# Minibinder variants against a Paracoccaceae thermonuclease family protein

The target was a thermonuclease family protein from Paracoccaceae.

Target sequence: MRRVWQSRALASLLGVYLVAGCVPSTDGITASPSPAEGNGCRVTYIADGDTVHMACSGAGEVKARLLGYDTPEVHSPGCGAELAAGRQATAILRQIIQSGPITDARFQGLDRYGRSLVRLEVGGRDVARQMISTGYAVPYSGGASPIWCRML

Starting minibinder: QEDEEEVFKAVEADPNYEKNKRIMYRIFKEEGLDPEDVIEAFANNDDPYDLGFDFYQLLREDYGLSLKDANMIMQMLRRMAKEKAKAKQ

Folding the sequences together gives this model.
């Protein structure tokens, strides 16, 4: 793990990405298909840092819980710091969603409350990993959410 | 960005803040990483290698930091990266 991180960090810091030996012909391909082809999706509303509304072709609007991470609460915060952190997580999610197109939306069923469980990718980047890297989200795979007021 | 400042005030007020800052720099030293190079990598808005997530995993899995301590360090790095980006304006 340590040596893998160090190697990847060094490559990123150099900022040099030589495209070796791959010369595209005049038949260039300008877009990759979305994994949700035929049912394109967009975010229509951002409720908080891990919950959005989505509209997909051929289906109505759904409430979606974004899989892979948890954020501080904005609707039932335990303290002022949690509310502030939840608002910031919401603003960051908005920036991520606005930074590019949805490139993957994997629907993995419904939760007890009828929300769609969705793993989301924007601009080719996993939203959960981006959110975790900000310090305003933590990994989450179910069960009890962390007590954010103890963490902040 | 009042919310961001309020969160960081809470982070800075934590009794473990200075300890976790020293731990972060010790980890940089043990991994052979120049702190300025790390901060610059986090200042980039385009992270094609998921460096932030991989660093979080390094803190949790390789160094055994608690969820709280790892999260605090990620907040420190985000703050430092934002300050570096502002200095470029």
């Amino acid at each position: 793990m340590r040596r893998v991180w160090q190697s990847r960090a060094l490559a990123s810091l150099l900022g040099v990405y030589l495209v070796a030996g791959c010369v595209p012909s005049t038949d260039g391909i300008t877009a990759s298909p979305s994994p949700a082809e035929g049912n394109g999706c967009r975010v229509t509303y951002i409720a908080d840092g891990d919950t959005v509304h989505m509209a997909c072709s051929g289906a109505g609007e759904v409430k979606a819980r974004l899989l892979g991470y948890d954020t501080p609460e904005v609707h039932s915060p335990g303290c002022g710091a949690e509310l502030a952190a939840g608002r910031q997580a919401t603003a960051i999610l908005r920036q991520i969603i606005q930074s590019g197109p949805i490139t993957d939306a994997r629907f993995q069923g419904l939760d007890r409350y009828g929300r769609s469980l969705v793993r989301l990718e924007v601009g080719g980047r996993d939203v959960a990993r981006q959110m975790i890297s900000t310090g305003y989200a933590v990994p989450y795979s179910g069960g009890a959410s962390p007590i954010w007021c103890r963490m902040l | 960005q009042e919310d961001e400042e309020e969160v960081f005030k809470a982070v800075e007020a934590d009794p473990n803040y200075e300890k976790n800052k020293r731990i972060m720099y010790r980890i940089f030293k043990e991994e052979g990483l120049d702190p300025e190079d790390v901060i610059e990598a986090f200042a980039n808005n385009d992270d094609p290698y998921d460096l932030g997530f991989d660093f979080y995993q390094l803190l949790r899995e390789d160094y055994g930091l608690s969820l709280k301590d790892a999260n605090m360090i990620m907040q420190m790095l985000r703050r430092m990266a934002k300050e570096k980006a502002k200095a470029k304006q």

All structures and outcomes here came from computational prediction, and nothing was measured in the lab.

## 1. E4M+L51R+K68A

E4M+L51R+K68A was a far poorer predicted binder than the starting design, which remained the reference. Binder Leu51 had rested against target Arg8, Ala9 and Ser12, with a backbone hydrogen bond to Trp5. Binder Glu4 had touched target Gln88, while binder Lys68 had lain against Met151 and hydrogen-bonded to the Arg150 backbone. The variant could not be placed reliably on the target. An arginine beside target Arg8 may have been repelled, but three contact sites changed at once.

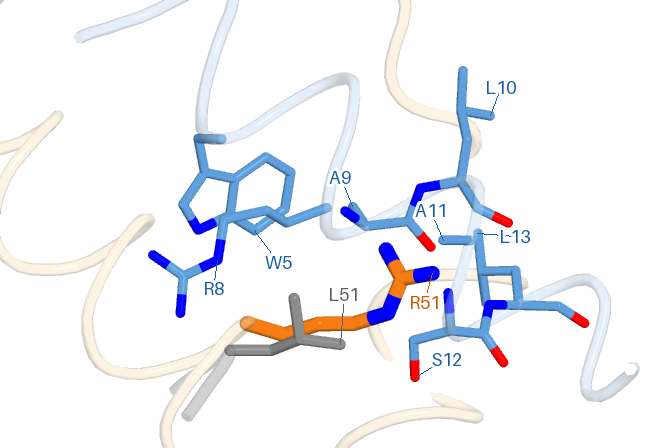
L51R overlaid on the reference pose near target Trp5, Arg8 and Ser12, with the old side chain gray, the new one orange and target residues blue. Dashes in these pictures mark polar contacts in a single prediction; some don't hold up in repeat predictions, and the text doesn't count them.

## 2. D3L+L51I

With D3L+L51I, predicted affinity fell steeply. Binder Asp3 had contacted target Ala84 and Arg87, and binder Leu51 the helix carrying target Arg8. No dependable binding mode emerged. Leucine may have been a poor neighbour for the charged Arg87, or beta-branched isoleucine may have sat badly in binder helix 4.

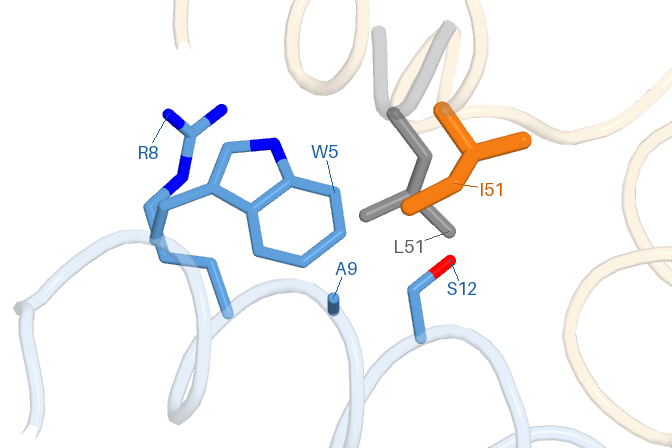
L51I beside target Trp5, Arg8, Ala9 and Ser12.

## 3. D3I+L51Q+Q75N

D3I+L51Q+Q75N gave a large predicted loss. Besides altering binder positions 3 and 51 again, it shortened Gln75, which had lain against target Gly135 and Tyr136 and hydrogen-bonded to the Gly135 backbone. Asparagine might not have reached as far, and glutamine made position 51 polar. The modelled complex was too uncertain to check either explanation.

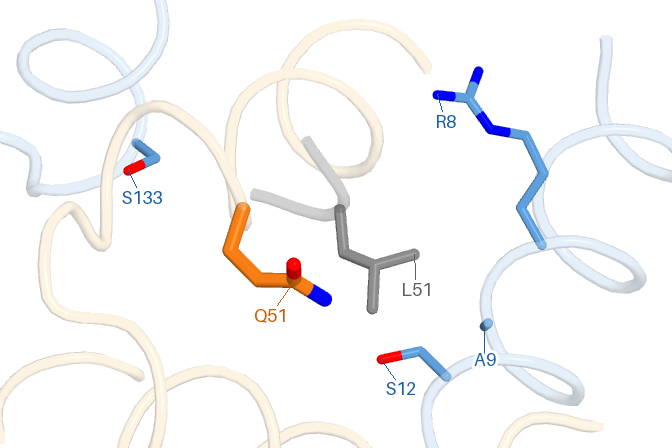
L51Q overlaid on the reference pose, with target Arg8, Ala9, Ser12 and Ser133.

## 4. E30R+D47N+L58I

Predicted affinity decreased sharply with E30R+D47N+L58I. In the reference, binder Glu30 had no lasting target contact, Asp47 only grazed target Arg125, and Leu58 leaned on target Arg2. The variant had no trustworthy placement, and such sparse contacts did little to explain why. Removing two acids and adding an arginine may have weakened attraction to an arginine-rich target surface.

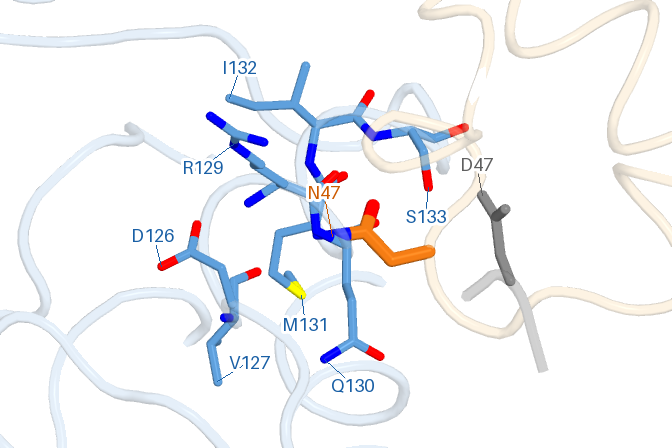
D47N overlaid on the reference pose near target Asp126, Arg129, Gln130 and Ser133.

## 5. D54E+Q75L

D54E+Q75L was a far better predicted binder and became the reference. Binder Asp54 had touched target Trp5 and formed a salt bridge with Arg8, whereas Glu54 only brushed Trp5 and Ala9. Binder Leu75 gave up the glutamine's hydrogen bond but stayed against target Gly135 and Tyr136. A nonpolar side chain plausibly suited this patch of glycine backbone and aromatic ring, although neither mutation was tested alone.

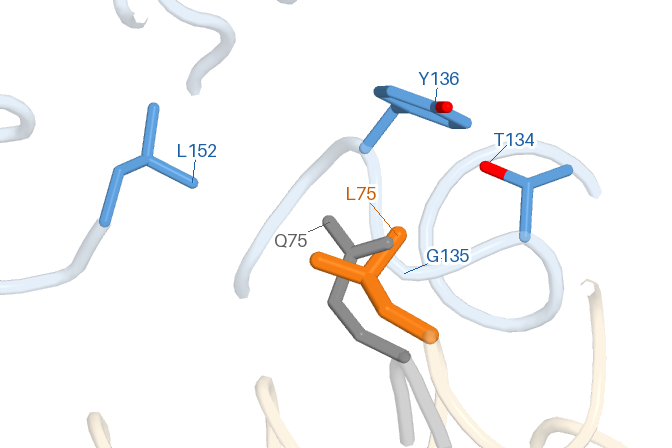
Q75L beside target Thr134, Gly135, Tyr136 and Leu152.

## 6. D62E+N71Y+L75I

Adding D62E+N71Y+L75I to the new reference caused a large predicted loss. Binder Asn71 had hydrogen-bonded to the target Gly135 backbone and touched Met151, one helical turn from binder Leu75. Binder Asp62 had scarcely reached target Arg2. No reliable complex was obtained. A bulky tyrosine and a differently branched isoleucine may have spoiled the close fit of binder helix 5 against the Gly135 loop.

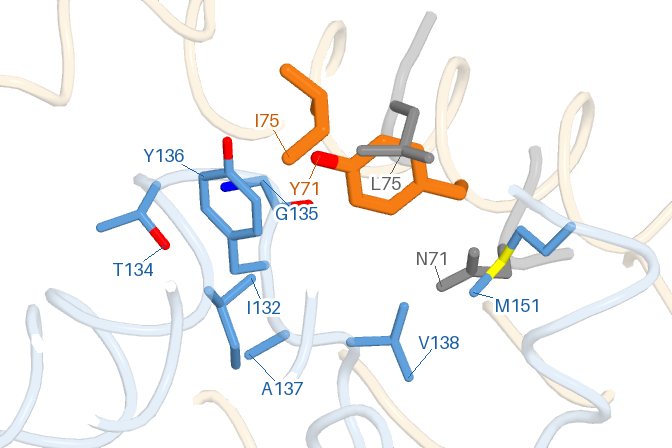
N71Y and L75I near target Gly135, Tyr136, Val138 and Met151.

## 7. F53Y+E61L

For F53Y+E61L, predicted affinity fell far below the reference. Binder Phe53 had sat against target Arg129 and Ile132, with a backbone hydrogen bond to Ser133, while binder Glu61 had no consistent partner. The variant's position on the target was unresolved. The added hydroxyl may have been costly to bury near Ile132, though the loss of Glu61's charge could also have mattered.

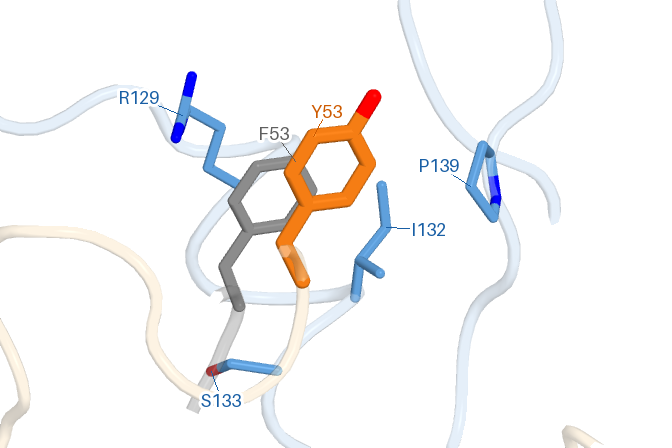
F53Y among target Arg129, Ile132, Ser133 and Pro139.

## 8. D3N+P48A+Y56F

Predicted affinity rose with D3N+P48A+Y56F, and all three mutations were carried into the reference. Binder Asn3 kept the contacts with target Ala84 and Arg87, and binder Phe56 kept those with Ile132 and Pro139. Binder position 48 exchanged a faint contact with target Tyr17 for one with Ser133, and neighbouring Tyr49 gained packing against target Gln130. Dropping the hydroxyl at position 56 may have better matched its nonpolar partners, but that change was not isolated.

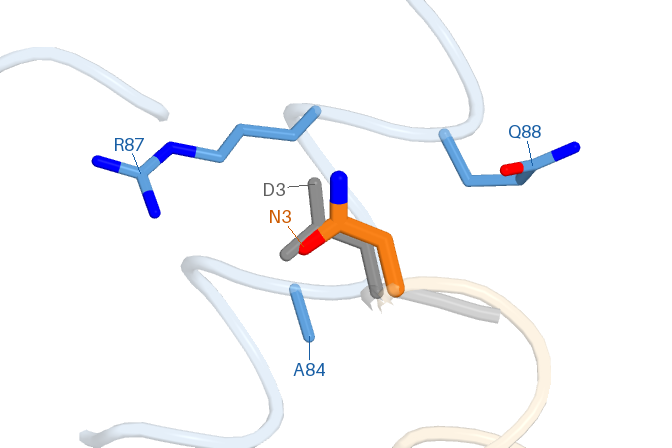
D3N beside target Ala84, Arg87 and Gln88.

## 9. N3D+F56Y

N3D+F56Y, which reversed two of those mutations, was a poorer predicted binder. Both positions kept their target partners. Elsewhere, binder Arg78 gained contact with target Ile92, but hydrogen bonds from binder Glu4 to target Tyr136 and from the binder Phe53 backbone to target Ser133 disappeared. Since Ala48 was still present, the result suggested that Asn3, Phe56 or both had contributed to the earlier predicted gain.

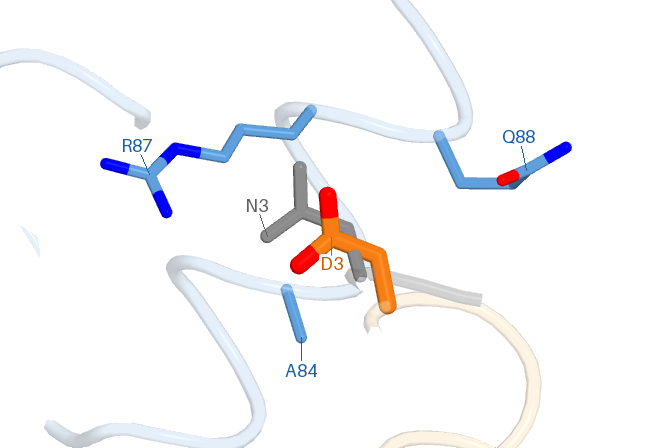
N3D beside target Ala84, Arg87 and Gln88.

## 10. Y49F+G64K

Y49F+G64K left predicted affinity about the same and was not kept. Binder Tyr49 had contacted target Arg125 and Gln130; Phe49 held on to Gln130 and made a backbone hydrogen bond to Ser133. Binder loop position 64 had no persistent contact as either residue, and binder Met72 lost touch with target Leu152. The Tyr49 hydroxyl appeared dispensable.

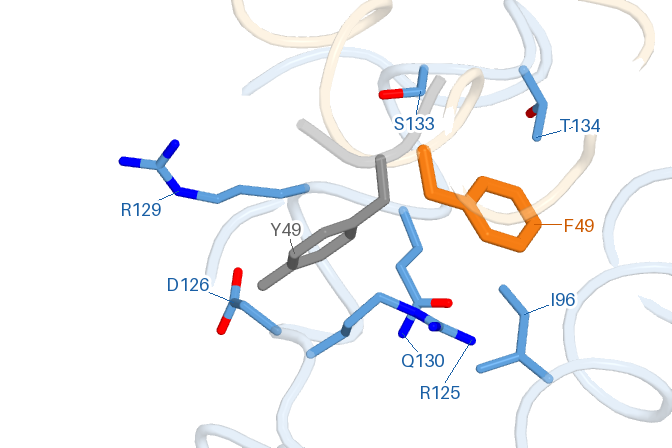
Y49F near target Arg125, Gln130 and Ser133.

## 11. E6M+K68I

A large predicted loss followed E6M+K68I. Binder Glu6 had rested on target Ala84, and binder Lys68 on target Met151; the variant gave no credible arrangement for comparison. Lysine can lay its long, flexible chain along a methionine while keeping its charge in water, which isoleucine cannot imitate. Variant 1 had also lost Lys68, but neither variant separated that effect from the others.

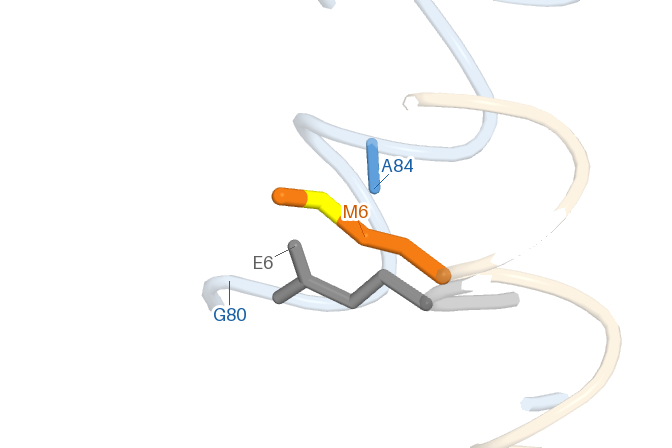
E6M overlaid on the reference pose beside target Gly80 and Ala84.

## 12. Y49F+F55L

Y49F+F55L was a much poorer predicted binder. Binder Phe55 had packed against target Trp5, and binder Tyr49 against Arg125 and Gln130, but the variant had no well-defined binding mode. Because Y49F had been tolerated in variant 10, F55L was the likelier cause. Leucine probably could not replace the broad aromatic surface that phenylalanine offered the tryptophan.

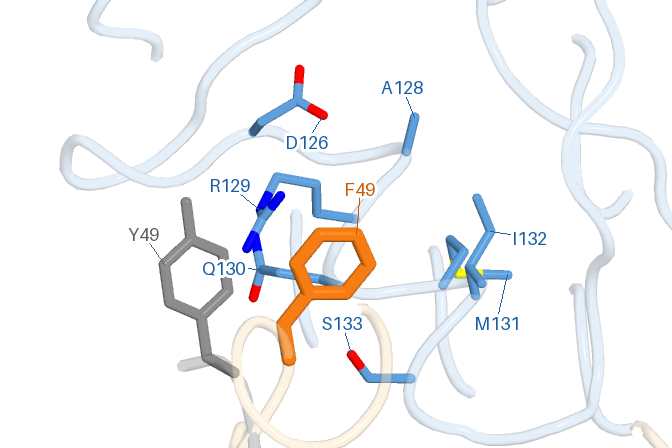
Y49F overlaid on the reference pose near target Arg129, Gln130 and Ser133.

## 13. E31D+L51F

With E31D+L51F, predicted affinity was essentially unchanged, so the reference stayed. Binder Glu31 had made a backbone hydrogen bond to target Gln6, whereas Asp31 touched Leu10. Binder position 51 moved from target Trp5 and Arg8 to Leu13, and the binder Phe53 backbone lost its bond to target Ser133. A large hydrophobic residue at position 51 may have compensated by finding another partner on the same target segment.

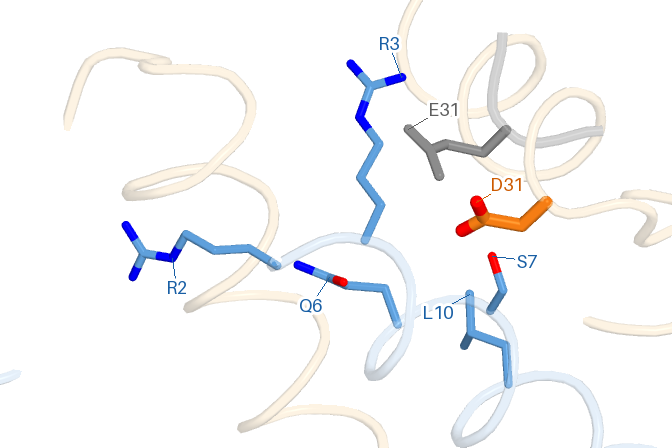
E31D near target Arg2, Gln6 and Leu10.

## 14. E6I+D14H+M80H

E6I+D14H+M80H brought neither a predicted gain nor a loss and was not carried forward. Binder Ile6 contacted target Ala84 as the glutamate had. Binder His14 newly skimmed target Arg150, Met151 and Leu152, binder position 80 still had no regular partner, and binder Met72 lost its Leu152 contact. Position 6 evidently did not need an acid, which made K68I the stronger suspect in variant 11 without clearing E6M.

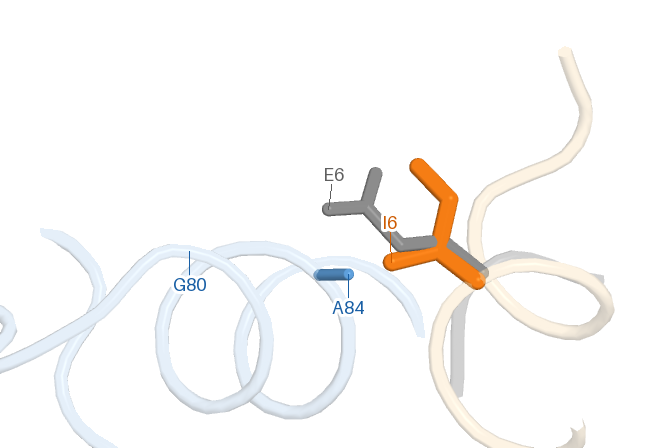
E6I beside target Gly80 and Ala84.

## 15. D50N+G52I+L58N

Predicted affinity decreased greatly with D50N+G52I+L58N. Binder Asp50 and Gly52 had lain just within reach of target Arg129 and Ser133, respectively, and binder Leu58 had contacted target Arg2. The variant could not be positioned with any certainty. Isoleucine may have crowded a space that glycine left open, although losing the acid near Arg129 or the leucine's packing were also possible causes.

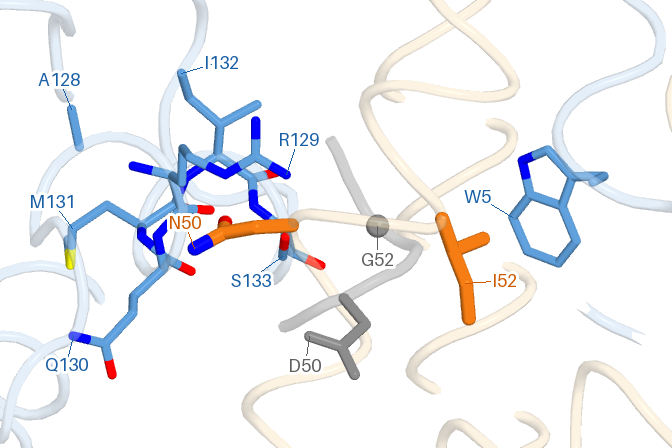
D50N and G52I overlaid on the reference pose near target Trp5, Arg129 and Ser133.

## 16. E54M+L75A

E54M+L75A produced a steep predicted loss. In the current reference, binder Glu54 formed a salt bridge with target Arg129, and binder Leu75 covered target Gly135 and Tyr136. The variant's contacts could not be assigned reliably. Methionine cannot form that ion pair and alanine offers much less packing surface, so either mutation could have been responsible.

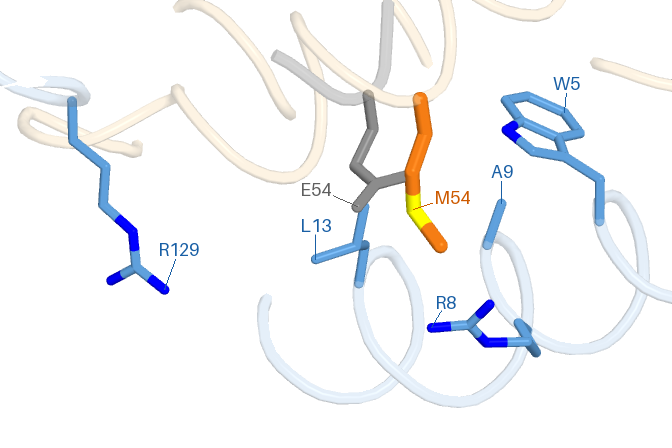
E54M among target Trp5, Arg8, Ala9 and Arg129.

## 17. V7M+L51V+R78K

V7M+L51V+R78K made a far poorer predicted binder. Binder Val7 had nestled against target Ala84, Ala85 and Tyr136, binder Leu51 against Trp5 and Arg8, and binder Arg78 against Thr134 and Tyr136. No convincing complex remained. Methionine may have been too long for the site by the two alanines, and valine, like isoleucine in variant 2, put a beta branch at position 51. The lysine's share was unknown.

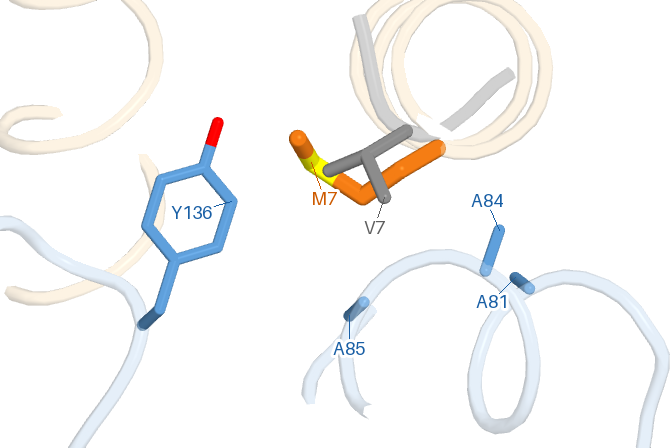
V7M beside target Ala81, Ala84, Ala85 and Tyr136.

## 18. F8V+L33R+F55L

Predicted affinity fell sharply with F8V+L33R+F55L, and the binder shifted on the target. Binder Arg33 and Leu55 still touched target Trp5, with Arg33 also reaching Gln6. Binder position 8 went from grazing target Tyr136 to resting on Tyr113. Binder Glu4 lost its Gln88 contact and its hydrogen bond to Tyr136, and binder Phe53 lost its backbone bond to Ser133. Weaker hydrophobic packing around Trp5 would fit both this result and variant 12, though F8V may also have contributed.

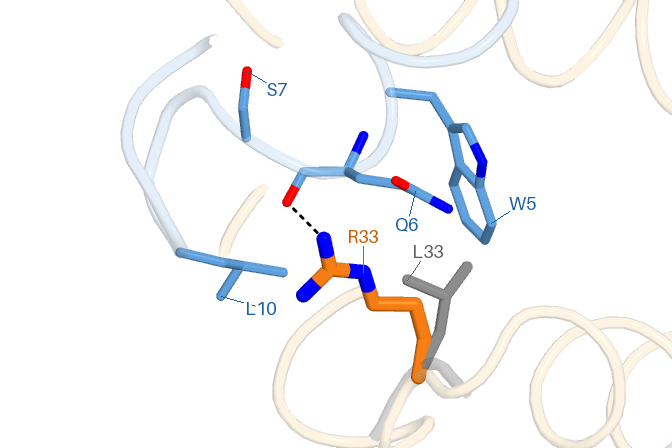
L33R near target Trp5, Gln6, Ser7 and Leu10, with the reference binder overlaid on the variant's pose.

## Final design

Variant 8 was the best overall. It carried D3N+P48A+D54E+Y56F+Q75L and was a far better predicted binder than the starting design, with a confidently modelled interface.

Final minibinder: QENEEEVFKAVEADPNYEKNKRIMYRIFKEEGLDPEDVIEAFANNDDAYDLGFEFFQLLREDYGLSLKDANMIMLMLRRMAKEKAKAKQ

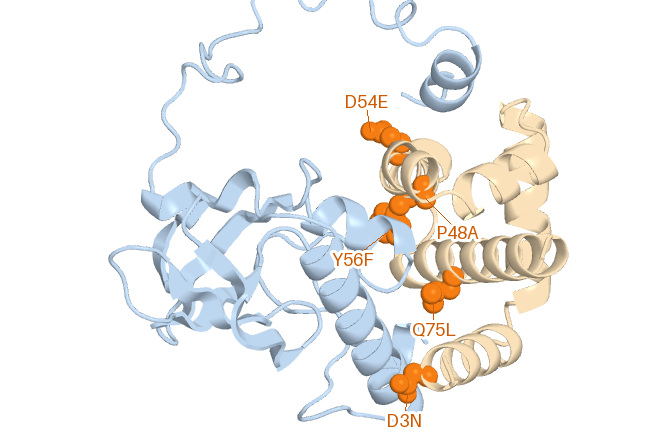
The final complex, with the target pale blue, the binder pale orange and side chains that differ from the start as orange spheres.

## What the predictions favored

Binder helices 4 and 5 carried much of the interface, covering the target from Arg129 to Pro139. Here the predictions favored nonpolar side chains: phenylalanines at binder positions 53 and 56 against target Ile132, and leucine at 75 against target Gly135 and Tyr136. Around them, binder Glu54 paired with target Arg129, binder Arg78 met Thr134 and Tyr136, and binder Leu67, Lys68 and Asn71 gathered at Met151.

Two further patches completed the site. Target Trp5 was best served by a hydrophobic cluster of binder Leu33, Phe42, Leu51 and Phe55, where the ring at 55 seemed especially important. On binder helix 1, the favored arrangement had a compact Val7 against target Ala84 and Ala85, a polar Asn3 by Arg87, and Glu4 hydrogen-bonded to Tyr136. Isoleucine at binder position 6, aspartate at 31 and phenylalanine at 49 or 51 were tolerated without a predicted gain.

Every variant combined mutations, so single-position lessons remained inferences. With that caution, the predictions favored avoiding hydroxyls on the binder rings at 53 and 56, added bulk at 7, 52 and 71, and polar or beta-branched residues at 51. They also favored keeping binder Phe55, Leu58, Lys68 and Leu75, along with the acids near target Arg129.